The target is RatA, a bacterial ribosome association toxin. Its binding site is a largely hydrophobic helical surface, rich in methionine and leucine, together with neighbouring strands and loops.

Target sequence: MPAISVIDDIVIQAPAQLIFDVIADYNNFASWCPDYNCTIQGADKISEGVKVDHCLGKPPFTSEFVREIKSIDAPNRIDEAYISGALVGTGSWIFTAESEGTRVAYDCKVDGTGMMMKLVMRLIGTPAHSKVYQNILNSLKNHCEAKVSE

The starting design is a 63-residue minibinder with three helices: SEEEKREELDERLYRLIVTMAKRGASPREILDAMIRVYRAWGYDVDVSEEQREQVEAFFANGL

The two are predicted to dock like this:
């Protein structure tokens, strides 16, 4: 059982394909999401089996982990696995068309990889994770809505 | 029971984290305090440098 199972979402007034393309372009993640850098391993674009390096924060405290792309149903969803780092489990980006735009959700089901990280996740994992993803989703919203207004 | 002991310890550790964070304690200070409490309750804890770095980064970044 994962220590946290949480969905964070937001409504963005932009087409699902536009938002999907922004997220899928992991190499440029830092251009719209402060202090969050990603690098696609061995490719320019994501596809099934491709690994993406994630680095959040600034020295001396950087959170580094790897997620592997498990499936893509563009522009509806990206399913990923946490395979290296402090966390293990799954994460999914989900894009759902609505009357006011697109609902973008990140569905996270993870646990810590070591005893101490499992403990911390059990104690404060859900609110900590949601705060991070709420900030990411707000940054994504601002970025995508600005692009639509161009 | 062991489950009851763990639940009580979890509550104490949660309050420790919240209290220390409110007082401006660093990630390292909070982690060291947690390890000390965990060991005082009879758990054998061996935390690698990598595990320390991961927890400290989590306290700083939330992820």
């Amino acid at each position: 059982m994962p220590a946290i199972s949480v969905i964070d979402d937001i409504v963005i007034q932009a087409p699902a394909q536009l938002i999907f393309d922004v997220i899928a372009d992991y190499n440029n993640f830092a251009s719209w999401c402060p202090d969050y850098n990603c690098t696609i391993q061995g490719a320019d674009k994501i596809s099934e089996g491709v690994k993406v390096d994630h680095c959040l924060g600034k020295p001396p405290f950087t959170s580094e982990f790897v997620r592997e792309i498990k499936s893509i149903d563009a522009p509806n969803r990206i399913d990923e696995a946490y395979i290296s780092g402090a966390l293990v489990g799954t994460g999914s980006w989900i894009f759902t068309a609505e009357s006011e735009g697109t609902r973008v959700a990140y569905d996270c089901k993870v646990d810590g990889t070591g005893m101490m990280m499992k403990l911390v996740m059990r104690l404060i994992g859900t609110p900590a994770h949601s705060k991070v993803y709420q900030n990411i989703l707000n940054s994504l919203k601002n970025h995508c809505e600005a692009k639509v207004s161009e | 029971s062991e489950e009851e002991k763990r639940e009580e310890l979890d509550e104490r550790l949660y309050r420790l984290i919240v209290t220390m964070a409110k007082r401006g304690a660093s990630p390292r200070e909070i982690l060291d305090a947690m390890i000390r409490v965990y060991r005082a309750w009879g758990y054998d804890v061996d935390v690698s440098e990598e595990q320390r770095e991961q927890v400290e980064a989590f306290f700083a970044n939330g992820l």

Every structure and effect described here is computed rather than measured, with outcomes resting on how a model rates the predicted interface.

What does tyrosine in place of Gln54 do in round one? This glutamine, on the binder's third helix, rests against target Ala86.

Prediction: Computed binding goes down sharply. The model cannot place the variant reliably, so no contacts explain the drop.

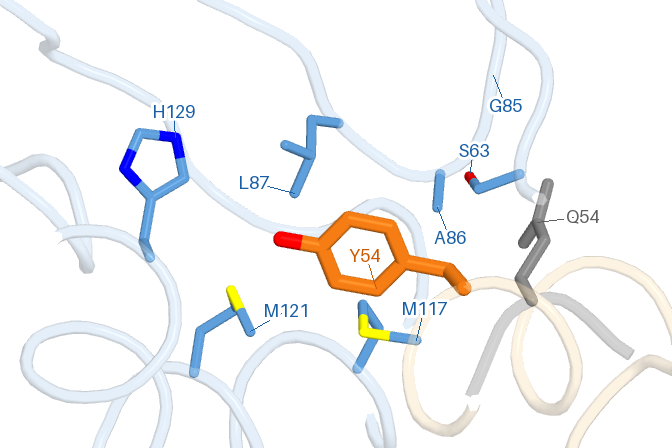
Tyrosine (orange) in place of Gln54 (gray), with target residues including Ala86 and Met117 in blue. Each close-up shows one of several predicted models, with close polar atoms joined by dashes; only those that persist from model to model count as bonds in the text.

Asp10, on the binder's first helix, forms a salt bridge with target Arg122 and touches Leu123. How does phenylalanine fare in its place?

Prediction: The variant scores level with the starting design, which is retained. The ring lies against target Leu119 and Leu123, perhaps making up for the lost salt bridge.

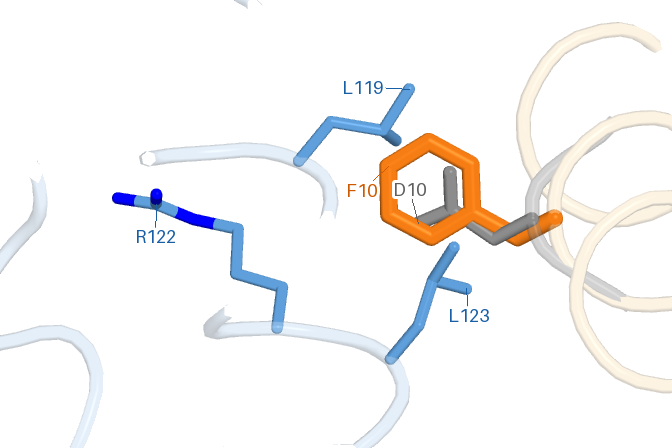
Phenylalanine in place of Asp10, beside target Leu119, Arg122 and Leu123.

What about glutamate in place of Asp44, a binder loop residue that only grazes target Met115?

Prediction: This substitution is expected to enhance affinity and is carried forward. Glutamate also just brushes Met115, leaving the gain unexplained.

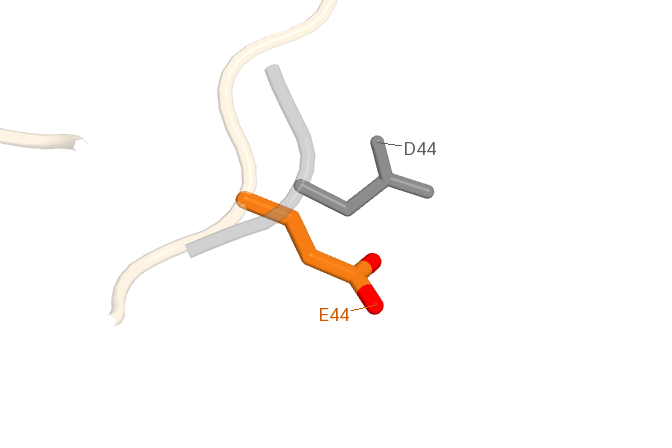
Glutamate in place of Asp44, with no target residue near enough to show.

With Glu44 in the binder, what comes of tyrosine in place of Gln54, which still touches target Ala86?

Prediction: It scores far below the best design so far, again without a dependable pose.

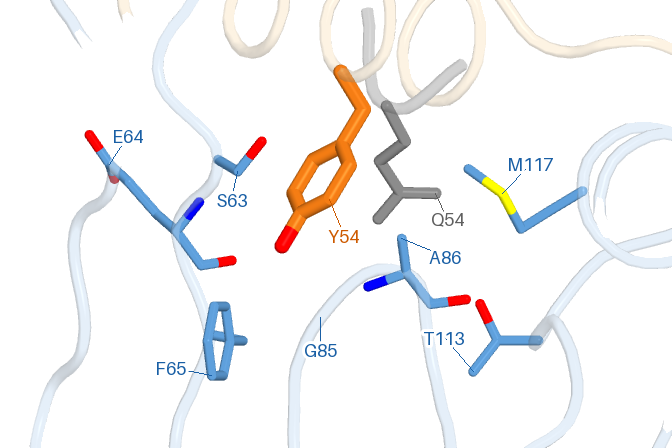
Tyrosine in place of Gln54, overlaid on the earlier pose near target Ala86 and Met117.

Round five pairs arginine in place of Tyr14 with glutamate in place of Asp32. The first-helix tyrosine contacts target Ile124, while the second-helix aspartate has no steady partner. What follows?

Prediction: Computed binding goes up, and both substitutions are kept. Arg14 touches target Leu123 and hydrogen bonds to the backbone of Arg122 and Leu123, while Glu32 makes no lasting contact. Arginine's reach and hydrogen bond donors offer a plausible reason, though this round cannot separate the two changes.

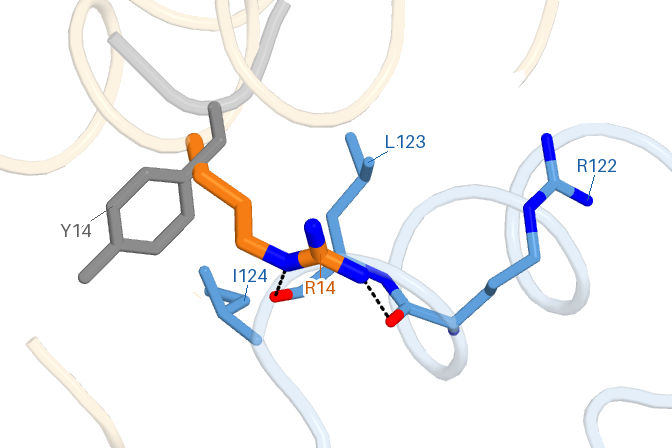
Arginine in place of Tyr14, beside target Arg122, Leu123 and Ile124.

What happens with methionine in place of that hydrogen-bonding Arg14, plus valine in place of Ile35, a second-helix residue that skims target Met116?

Prediction: Binding is predicted to be much weaker. Met14 still touches target Leu123 and Val35 meets Met116, but the backbone hydrogen bonds vanish. Methionine's side chain cannot donate them, a likely cost, although valine may share the blame.

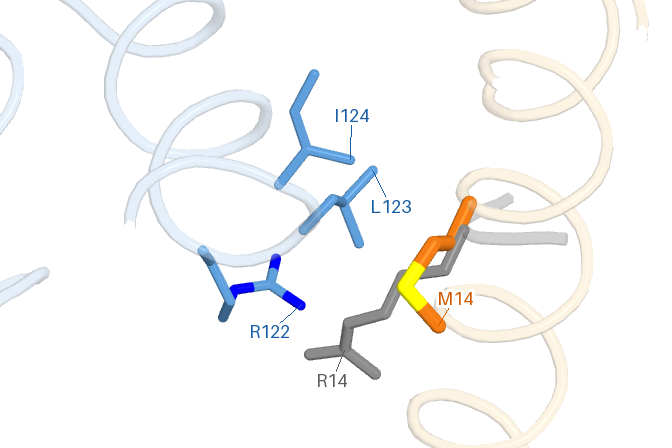
Methionine in place of Arg14, near target Arg122, Leu123 and Ile124.

In the best design so far, Gln54 touches target Met117 as well as Ala86. How does tyrosine in its place do here?

Prediction: Computed binding goes far down. This time the ring settles against target Ala86, Leu87 and Met117, but binder Ala57 loses target Phe61, and binder Asn61 loses a hydrogen bond. All three attempts suggest that this bulky ring disturbs the seating of the third helix.

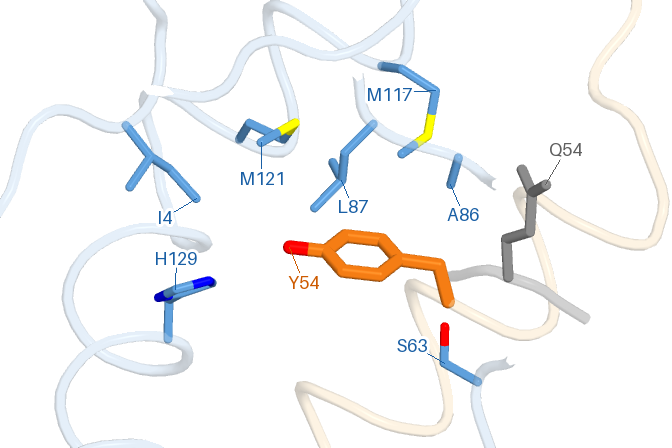
Tyrosine in place of Gln54, among target Ala86, Leu87 and Met117.

What is the effect of isoleucine in place of Asp10, the salt bridge partner of target Arg122?

Prediction: It is expected to reduce affinity greatly. Isoleucine touches target Arg122 and Leu123 without pairing charges. Since phenylalanine shed the bridge harmlessly in an earlier design, isoleucine's branched shape or its failure to reach target Leu119 may matter.

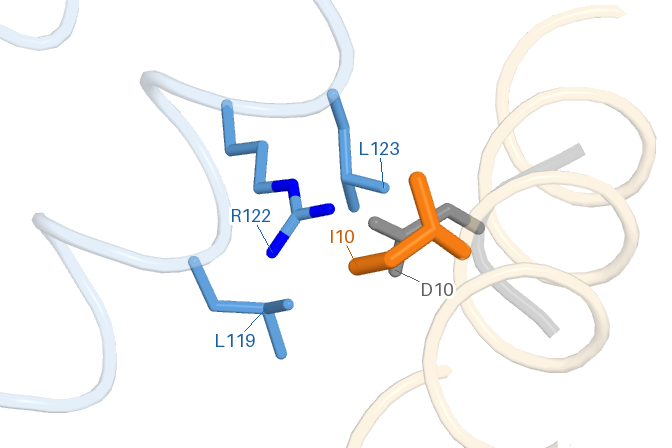
Isoleucine in place of Asp10, beside target Leu119, Arg122 and Leu123.

Binder Met34, on the second helix, contacts target Leu119 and Val120, and binder Val55, on the third, contacts target Met116, Met117 and Val120. What do alanine in place of Met34 and glutamate in place of Val55 do together?

Prediction: The pair scores far below the best design so far, and no trustworthy pose emerges. Alanine may leave a hollow, glutamate may bury a charge among oily side chains, or both.

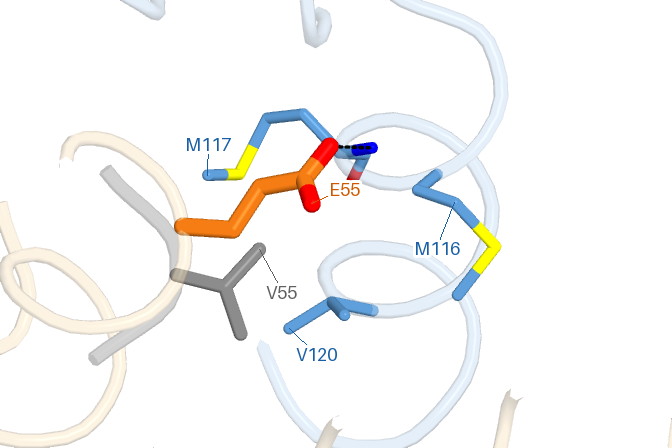
Glutamate in place of Val55, near target Met116, Met117 and Val120.

On the third helix, Phe58 nestles among target Met117, Val120, Met121, Ile124 and Ala128, and Asn61 hydrogen bonds to the backbone of target Leu56. What about tyrosine in place of Phe58 with isoleucine in place of Asn61?

Prediction: Computed binding goes down. Tyr58 keeps the ring's contacts and adds a hydrogen bond to the backbone of target Gly125, while Ile61 touches target Leu56 and Gly57 but forms no such bond. Either the hydroxyl in a nonpolar pocket or the missing amide could be responsible.

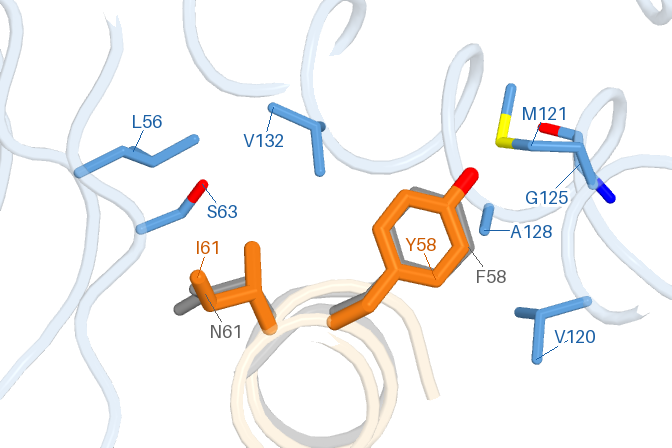
Tyrosine in place of Phe58 and isoleucine in place of Asn61, with target Leu56, Val120 and Gly125.

How does serine in place of that same Asn61 fare alongside tyrosine in place of Gln51, a third-helix residue at the fringe of target Gly114, Met115 and Met116?

Prediction: Together they are expected to reduce affinity steeply. The binder's placement becomes uncertain, so neither can be singled out.

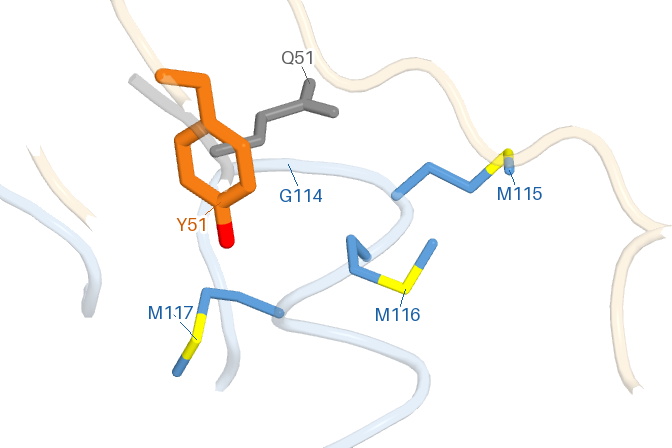
Tyrosine in place of Gln51, overlaid on the earlier pose by target Gly114, Met115 and Met116.

What does tryptophan in place of Met34 do where the methionine meets target Leu119 and Val120?

Prediction: Modelled binding is far weaker. Tryptophan keeps both contacts and adds target Leu123, but binder Ala57 loses target Phe61 and Thr62. The large ring may shift the binder enough to unsettle distant contacts.

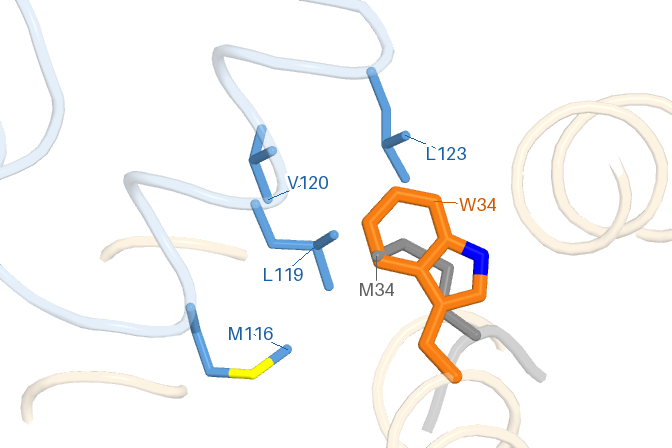
Tryptophan in place of Met34, with target Leu119, Val120 and Leu123.

Binder Arg14 bonds to the target's backbone, and Ile17, one helical turn along, leans on target Leu123 and Ile124. What results from histidine in place of Arg14 and arginine in place of Ile17?

Prediction: Computed binding drops heavily, with no reliable pose. Histidine may be too short for the backbone bonds, and arginine may bring charge to a hydrophobic patch.

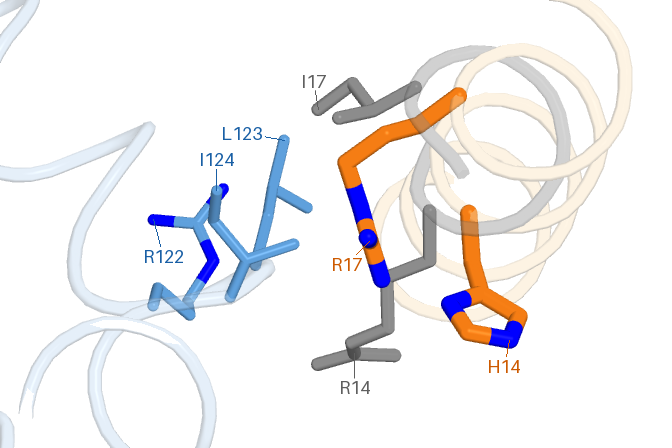
Histidine in place of Arg14 and arginine in place of Ile17, overlaid on the earlier pose near target Arg122, Leu123 and Ile124.

Arg6, on the binder's first helix, lies close to the like charge of target Arg122. How does methionine do in its place?

Prediction: It scores below the best design so far. Methionine hardly reaches Arg122, and contacts rearrange around the binder's far end. They do not clearly explain why removing an apparent repulsion hurts.

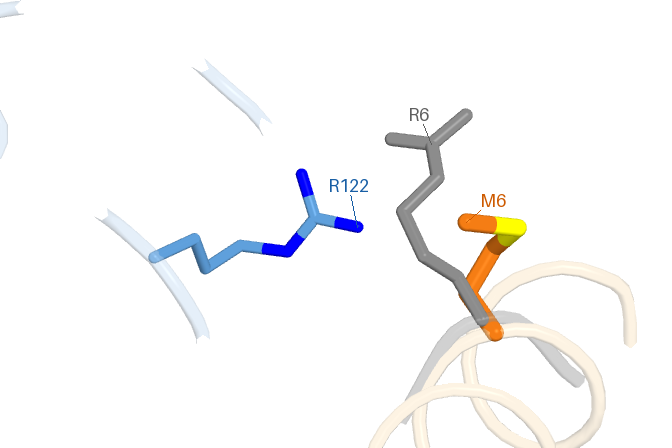
Methionine in place of Arg6, near target Arg122.

What about lysine in place of Arg6, beside target Arg122, together with glycine in place of Met34, which lies on target Leu119 and Val120?

Prediction: Predicted binding is much weaker, and the pose is unresolved. Lysine preserves the charge, so suspicion falls on glycine, which removes a side chain and tends to loosen helices, but its effect is not isolated.

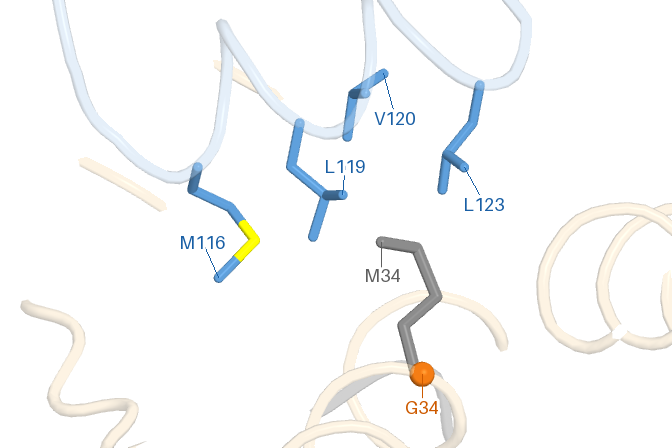
Glycine in place of Met34, overlaid on the earlier pose by target Leu119 and Val120.

What follows from aspartate in place of Arg14, the hydrogen bond donor to the backbone of target Arg122 and Leu123?

Prediction: This is expected to reduce affinity by a wide margin. Aspartate scarcely touches Leu123, and both bonds disappear. As with methionine and histidine, the result fits a preference for a long donor here.

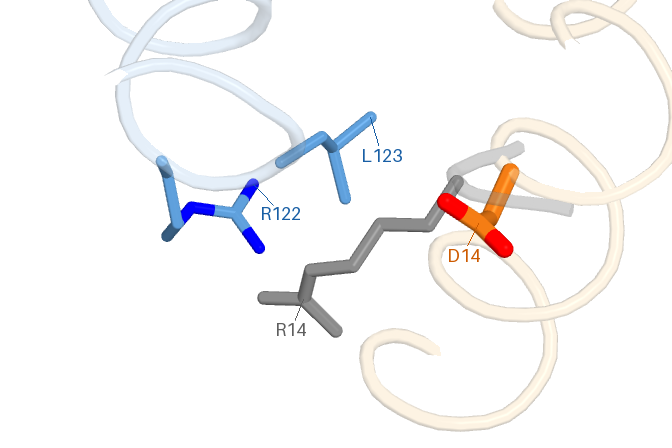
Aspartate in place of Arg14, near target Arg122 and Leu123.

Val45, in a binder loop, now makes only glancing contact with target Met115 and Met116. What does isoleucine in its place do?

Prediction: Computed binding goes up, and the substitution is kept. Ile45 presses against target Met116, as does binder Ile35. The extra carbon probably improves packing enough to outweigh losing the contact from Gln54 to target Met117 and the hydrogen bond from Asn61 to target Leu56.

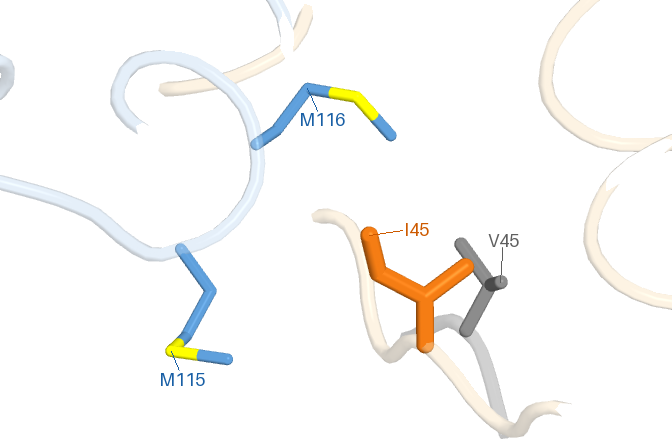
Isoleucine in place of Val45, beside target Met115 and Met116.

The best design overall carries Arg14, Glu32, Glu44 and Ile45. It scores far above the start, and its interface is modelled with confidence.

Final sequence: SEEEKREELDERLRRLIVTMAKRGASPREILEAMIRVYRAWGYEIDVSEEQREQVEAFFANGL

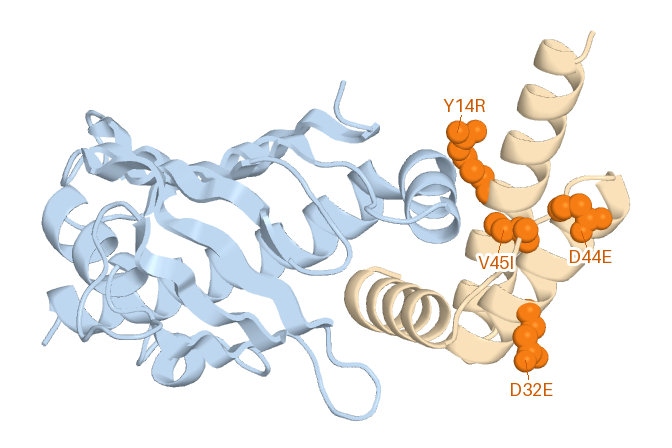
The final complex, with the target pale blue, the binder pale orange and the changed side chains as orange spheres.

Against RatA, the predictions favor close-fitting hydrophobic side chains along the target helix: binder Leu31, Ile35, Ile45 and Val47 around target Met116, binder Met34 and Val55 on target Val120, and binder Ile17, Phe58 and Phe59 against target Ile124. They also favor arginine at binder position 14, reaching the target backbone, and glutamate at 44, for unclear reasons. Binder position 10 takes aspartate or, in the starting design at least, phenylalanine.

They disfavor tyrosine at binder position 54, tryptophan at 34, isoleucine at 10, aspartate at 14 and methionine at 6. Paired substitutions argue more tentatively against tiny residues at 34, charges at 17 or 55, and replacing Asn61.